Mutating a minibinder against a WapI family immunity protein

The target, a WapI family immunity protein from unclassified Wenyingzhuangia, or possibly one domain of it: MIEILIYGENGNYLKINTQKIFDFPETTCPFGGYDTESSIEIKASSYNVKGLVWISTGDLYFFYEKLKKCYENLRGEAQLSSYENNLVSVLTFDKFGKATLKGKFIEKHHENNLLEFEIISDQSYIKSTILQLEKMIEIYGDNTGV

The starting binder, 88 residues long: DDDDEIEEEGMKEIKEVVEGYLKTGDLEEFLENMEEVFRKLFKELGGDEKEAEYLIKFVKEAIKGQDNIFTIEIVIHSFKRIIRRLKR

Folding the sequences together gives this model.
């Protein structure tokens, strides 16, 4: 089980936990890495959403690659999105180490329920996220698997 | 159980559509046949028809500009993901 946590100010966060990893280690999915069934939790102000997200270890690997560059350079954007866009989010760094996560979560696209969120974070919180992603990569590899 | 039998029959139908495509090379026919199998399987597993419409549109967008081999992989993978989602 892998946890990816993006923690921010005022106790806000976005957390992804893998529930199932499919076809590991034999077969990757066409978009990279291994397909997963994952849970997502988003706390933003008074809103607290819990649901499912269909994200691959390849999606998380690509997020890691970009995130690490943004972390080191204190600029740029790293996208964290699921295959079917039920999670779409972007983490943006500024030169002072502020890291702002903006996105939306739609569990079922045919319904008119969505959460748009903004979580203010910083380089110190994101360091922990990077370490969690590195642990995932040690187990599941890059976008080509193990 | 009944869902496992539905999955087995659906996967058999998918295999038949792929084999047909390998003989003819007709991508439009392949996509039409796969859409029919997808709708049938989704409904038999208790899926919401409006969600199926969205997922079919999403798959059609995902395959734009892809070569034929990758198109087949995306379509088959998308079916497997739907089955996993509905059977959990």

The site combines target strand residues K20, E37, L52 and W54 with loops carrying F22, D23, C29, P30, F31, D35, Y83, E84 and K108 to H110. Binder helix 3 lies against target Y83, E84, H109 and H110, while helix 4 runs from P30 toward the acidic D23 and D35. All structures and binding effects here are computed and await experimental confirmation. Each round mutates the template, meaning the best design so far.

According to the prediction, H77F/R81M/R84Y makes the binder far worse at holding the target. In the template, H77 rests on target C29, P30 and D35, R81 pairs with D35, and R84 pairs with D23 and D35. The variant cannot be placed reliably, plausibly because neutral side chains leave these carboxylates without partners.

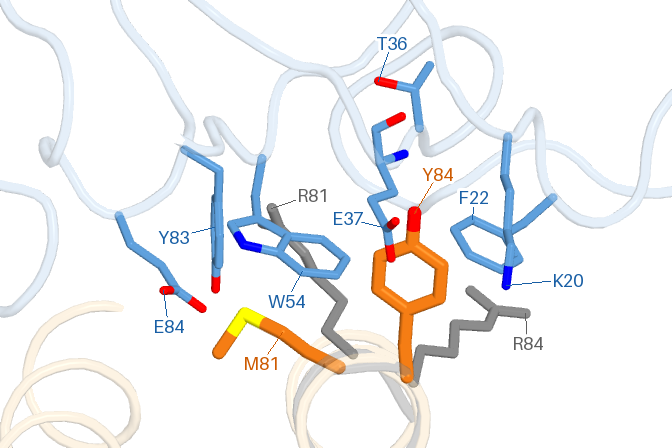
R84Y and R81M overlaid on the template's pose near target F22, E37, W54 and Y83, with old side chains gray, new ones orange and target residues blue. Only one of the repeated predictions is pictured each time, with dashes for its possible hydrogen bonds; the description keeps to bonds found in a majority of the models.

In the K50R variant, the modelled interaction is essentially preserved. Arginine keeps the charge and leans on target H110 as lysine does. The template stays.

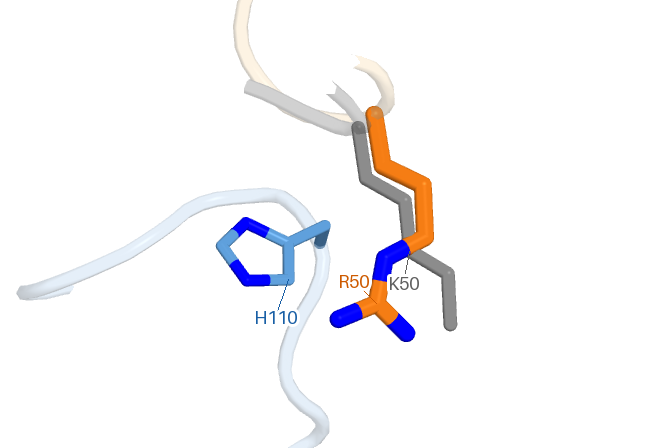
K50R beside target H110.

F58D/F70Y/S78V is probably looser than the template. Binder F58 covers target Y83 and E84, F70 sits on P30, and S78 hydrogen-bonds to Y83. No dependable pose emerges, though an aspartate near E84 and the loss of the serine hydroxyl are both possible liabilities.

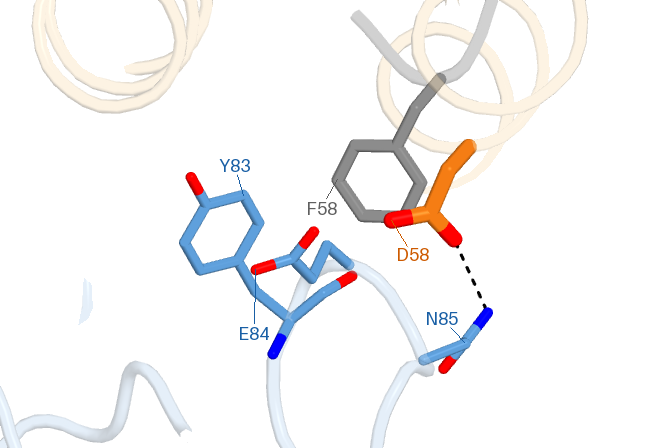
F58D with target Y83, E84 and N85.

If Y54R is introduced, the predicted verdict is severe impairment. The binder's tyrosine lies against target H109 and hydrogen-bonds to the E84 backbone. Arginine gives no convincing pose, which suggests that a flexible, charged chain cannot stand in for the ring.

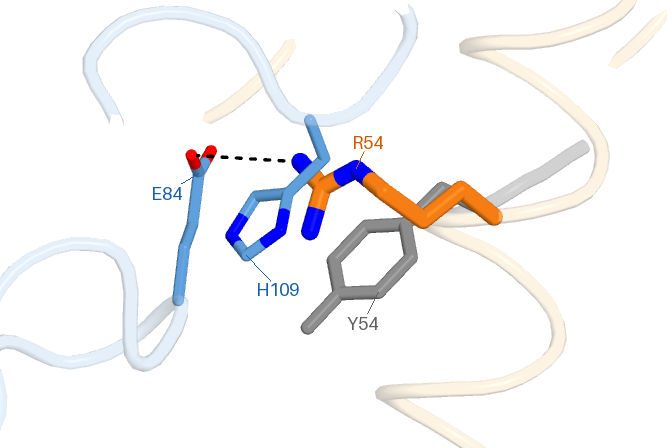
Y54R with target E84 and H109.

D48Q/F58H/R88N gives a worse binder, by prediction. It alters D48 against target H110, F58 against Y83 and E84, and R88 against E37, L52 and W54. With the pose uncertain, the loss cannot be assigned to any one mutation.

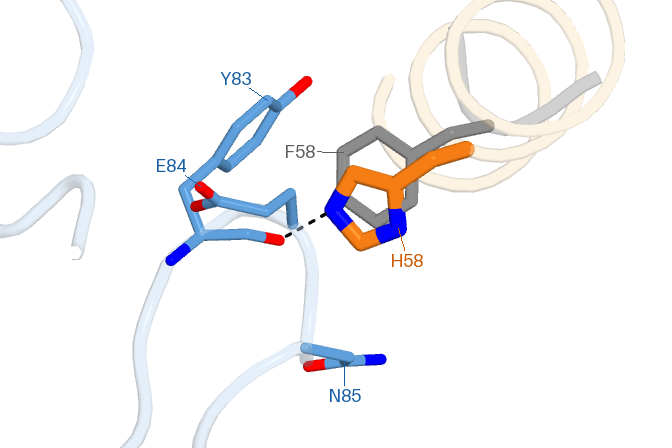
F58H with target Y83, E84 and N85.

D48W/E51A/R84P is expected to weaken the complex greatly. Alanine cannot make E51's hydrogen bonds to target H110 and the H109 backbone, and tryptophan adds bulk beside H110. Proline gives up R84's salt bridges and may distort helix 4. Again the binder's position is unresolved.

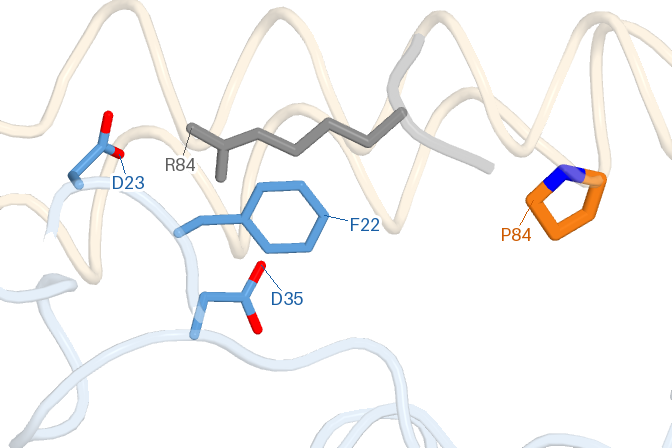
R84P overlaid on the template's pose beside target F22, D23 and D35.

The prediction has K50R/L55Y/F70K holding the target far better. Y55 keeps leucine's contact with target E84 and adds a hydrogen bond to it. K70 still lies along P30 but also donates a hydrogen bond to its backbone, which phenylalanine's ring cannot do. R50 remains on H110. The S78 bond to target Y83 and the R88 contact with L52 disappear. Since K50R alone changes little, the gain probably comes from Y55, K70 or both. This becomes the template.

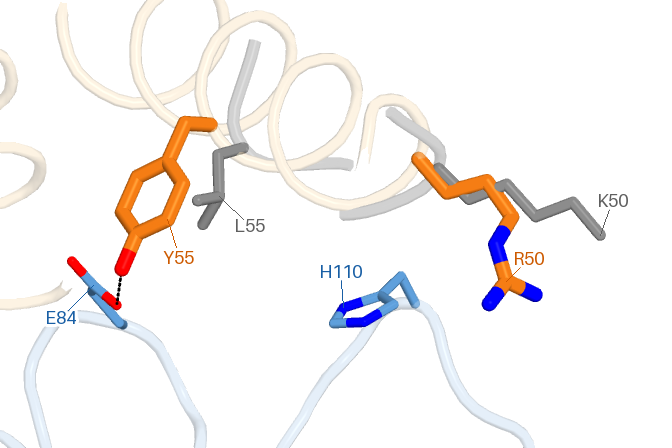
L55Y and K50R with target E84 and H110.

In the D48L/R50Q/K70F variant, the computed interaction is weakened. L48 only grazes target H110, though Q50 stays against it. F70 keeps the P30 contact without the backbone hydrogen bond, and Y55 loses its bond to E84. That fits a role for these polar contacts without isolating either.

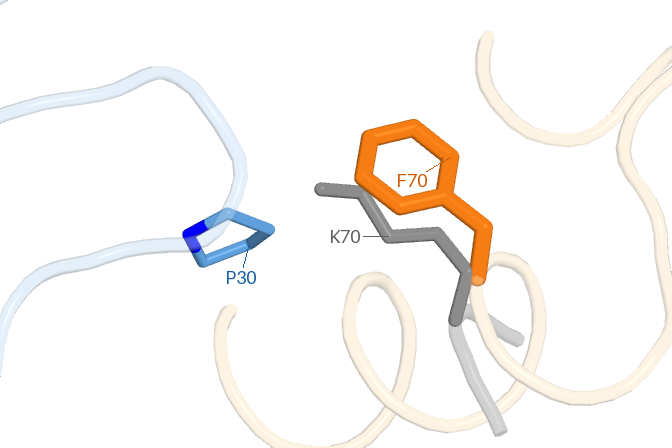
K70F beside target P30.

S78M is probably far looser than the template. The serine now has no persistent target contact, whereas methionine reaches target F31 and W54. The added contacts do not explain the loss, but there may be too little room for a long side chain.

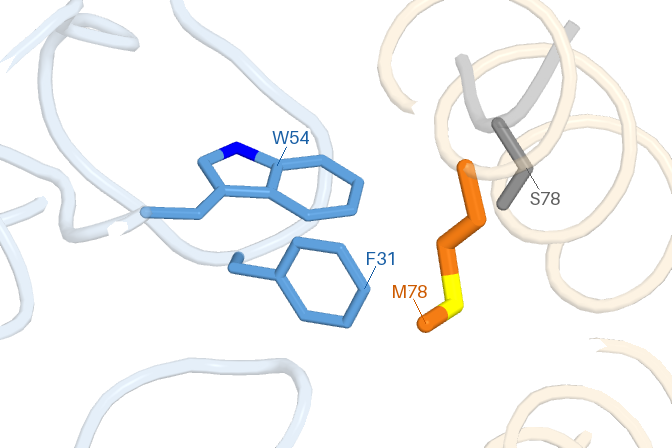
S78M with target F31 and W54.

With Y54W, the predicted verdict is improvement. Tryptophan gives up the hydrogen bond to the target's E84 backbone but lies against both E84 and H109. Taken with Y54R, this suggests that a broad aromatic face matters more here than that bond. The mutation joins the template.

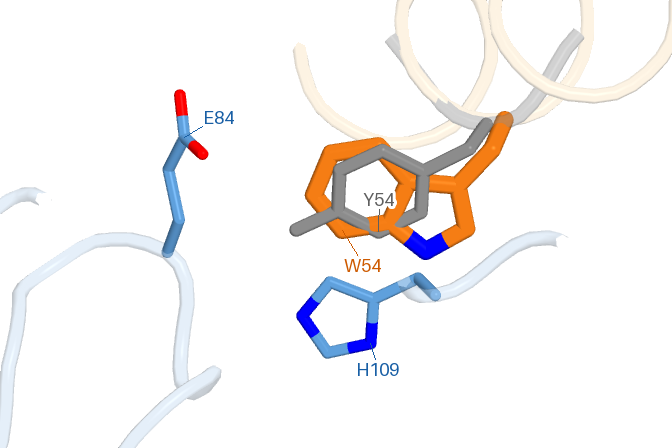
Y54W with target E84 and H109.

I6V brings no appreciable change in predicted binding. This helix 1 position has no lasting target contact with either side chain, and the template keeps isoleucine.

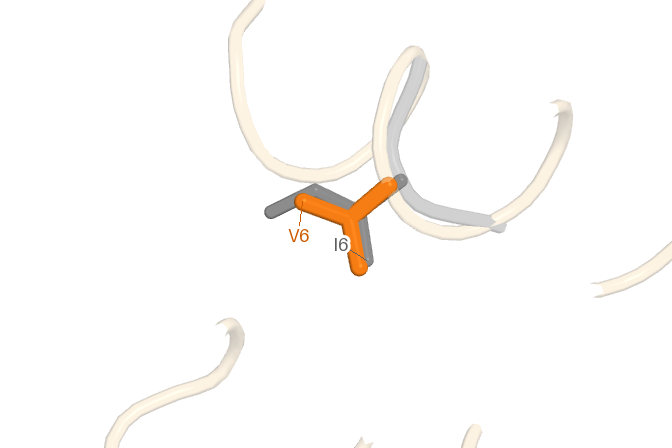
I6V, with no target residue close enough to be drawn.

H77N/R84M/R88Y is expected to weaken the complex severely. In the current template, H77 nestles among target C29, P30, F31, D35 and Y83 and hydrogen-bonds to Y83, but asparagine retains only P30. M84 keeps F22 while losing target W54 and the salt bridges to D23 and D35. Y88 merely brushes E37, which arginine pairs with. The binder shifts, E51 gaining contacts with target K108 and H109 while F58 and A62 leave F31 and K70 loses its hydrogen bond.

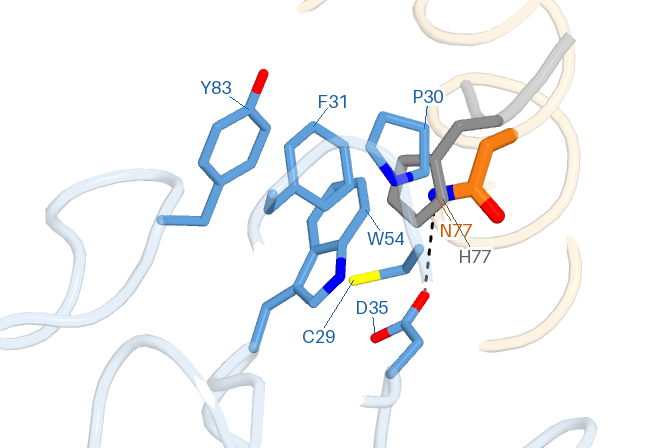
H77N among target C29, P30, F31, D35 and Y83.

According to the model, H77Y makes the binder worse at holding the target. Tyrosine keeps most of histidine's neighbours but leaves target Y83 and hydrogen-bonds to D35 instead. Binder R81 picks up Y83 and R85 settles on target W54, yet A62 loses F31 and I74 loses P30. The longer side chain may disturb the fit around that loop.

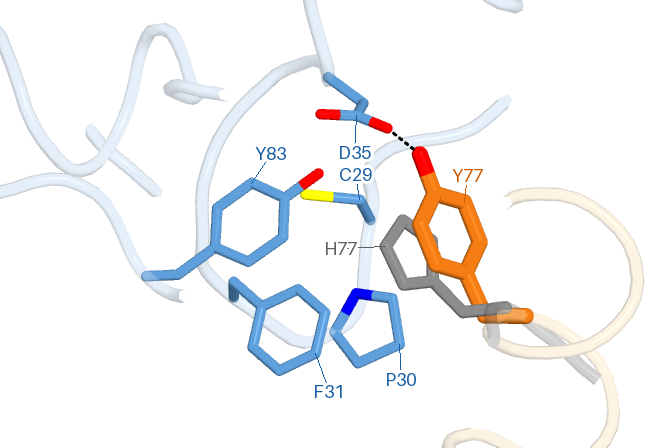
H77Y among target C29, P30, F31, D35 and Y83.

In the Y55M/E73A/R84H variant, the predicted interaction is weakened. M55 loses the hydrogen bond to target E84 and scarcely reaches it, while position 73 stays marginal to P30. H84 retains F22 alone, probably being too short and too weakly charged to bridge D23 and D35. A new R85 contact with target W54 does not compensate.

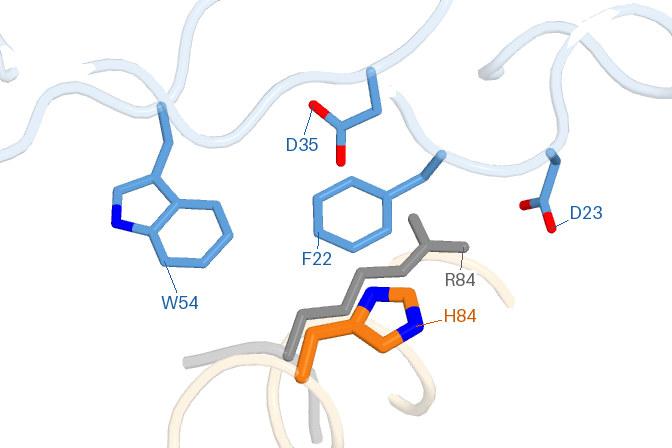
R84H with target F22, D23, D35 and W54.

E73V/R84F/R88E is probably much looser than the template. V73 gains contact with target P30, and F84 spreads over K20, F22, E37 and W54, but the salt bridges to D23 and D35 are gone. E88 trades arginine's attraction to E37 for repulsion. Despite new hydrogen bonds from H77 and S78, the binder also loses F58 and A62 contacts with target F31 and the K70 bond to P30. Extra packing seems a poor substitute for charge pairing here.

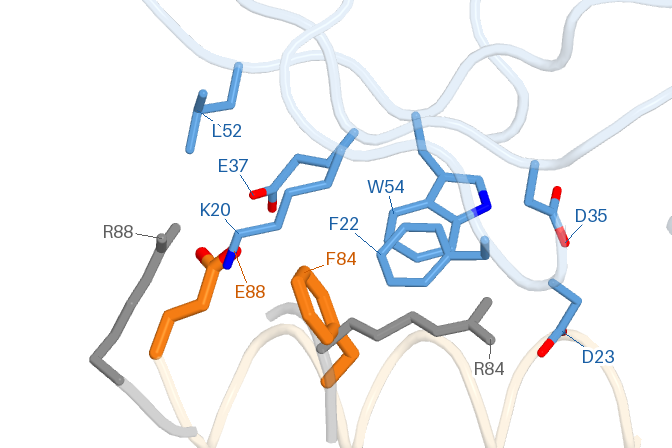
R84F and R88E with target K20, F22, D23, D35, E37 and W54.

If K80F/R81M/R85D is introduced, the computed verdict is heavy impairment. In the template, K80 pairs with target D23, R81 pairs with E84 and rests on target W54, and R85 skims W54 and K108. The variant has no trustworthy pose, plausibly because it strips positive charge from a helix facing an acidic surface.

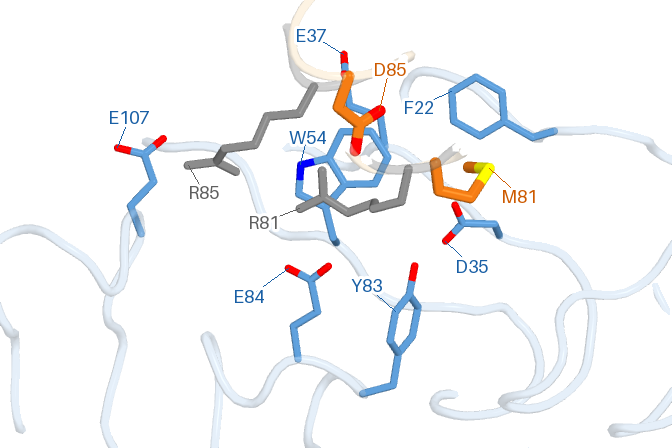
R81M and R85D overlaid on the template's pose near target D35, E37, W54 and E84.

F58I/R84E/R85L gives a far worse binder in the model. I58 keeps only Y83 of the target F31, Y83 and E84 that phenylalanine spans. Binder E84 loses the salt bridges to D23 and D35, which it would be expected to repel, and hardly reaches F22. L85 does pack against target W54, but the binder moves, gaining some contacts while losing the Y55 hydrogen bond and those of A62 with F31 and I74 with P30.

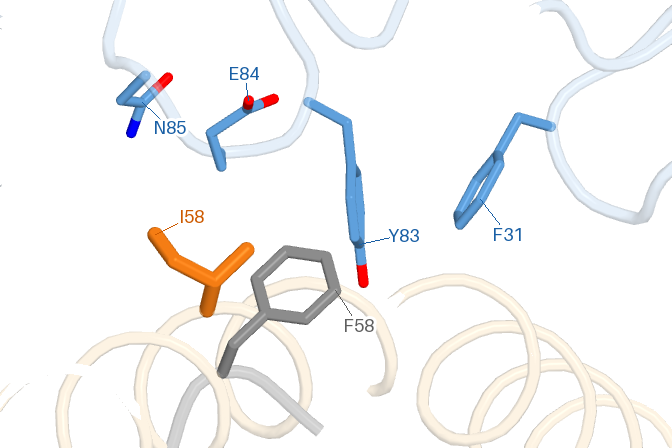
F58I with target F31, Y83, E84 and N85.

The best design carries K50R/Y54W/L55Y/F70K, has a confidently modelled interface, and is predicted to bind far better than the start: DDDDEIEEEGMKEIKEVVEGYLKTGDLEEFLENMEEVFRKLFKELGGDEREAEWYIKFVKEAIKGQDNIKTIEIVIHSFKRIIRRLKR

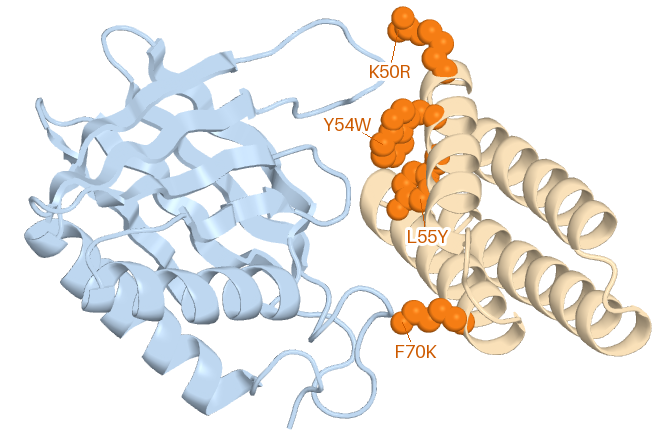
The whole final complex, target pale blue and binder pale orange, with side chains that differ from the start as orange spheres.

On binder helix 3, the predictions favor aromatics: tryptophan at 54 against target E84 and H109, tyrosine at 55 hydrogen-bonding to E84, and phenylalanine at 58 across F31, Y83 and E84. Binder D48, R50 and E51 surround target H110, with lysine about as good at 50 when compared alone. On helix 4, they favor lysine at 70 for the P30 backbone, a compact histidine at 77 between P30 and Y83, and a small residue at 78. Positive side chains complete the interface, with binder K80 facing target D23, R81 facing E84, R84 facing D23 and D35, and R88 facing E37.

The support for 55, 58, 70 and these salt bridges comes from combined mutations, so their individual weights are uncertain. Single mutations argue against arginine at 54, tyrosine at 77 and methionine at 78. More broadly, the predictions disfavor trading the positive charges at the binder's C-terminal end for neutral or acidic side chains, even where that adds packing.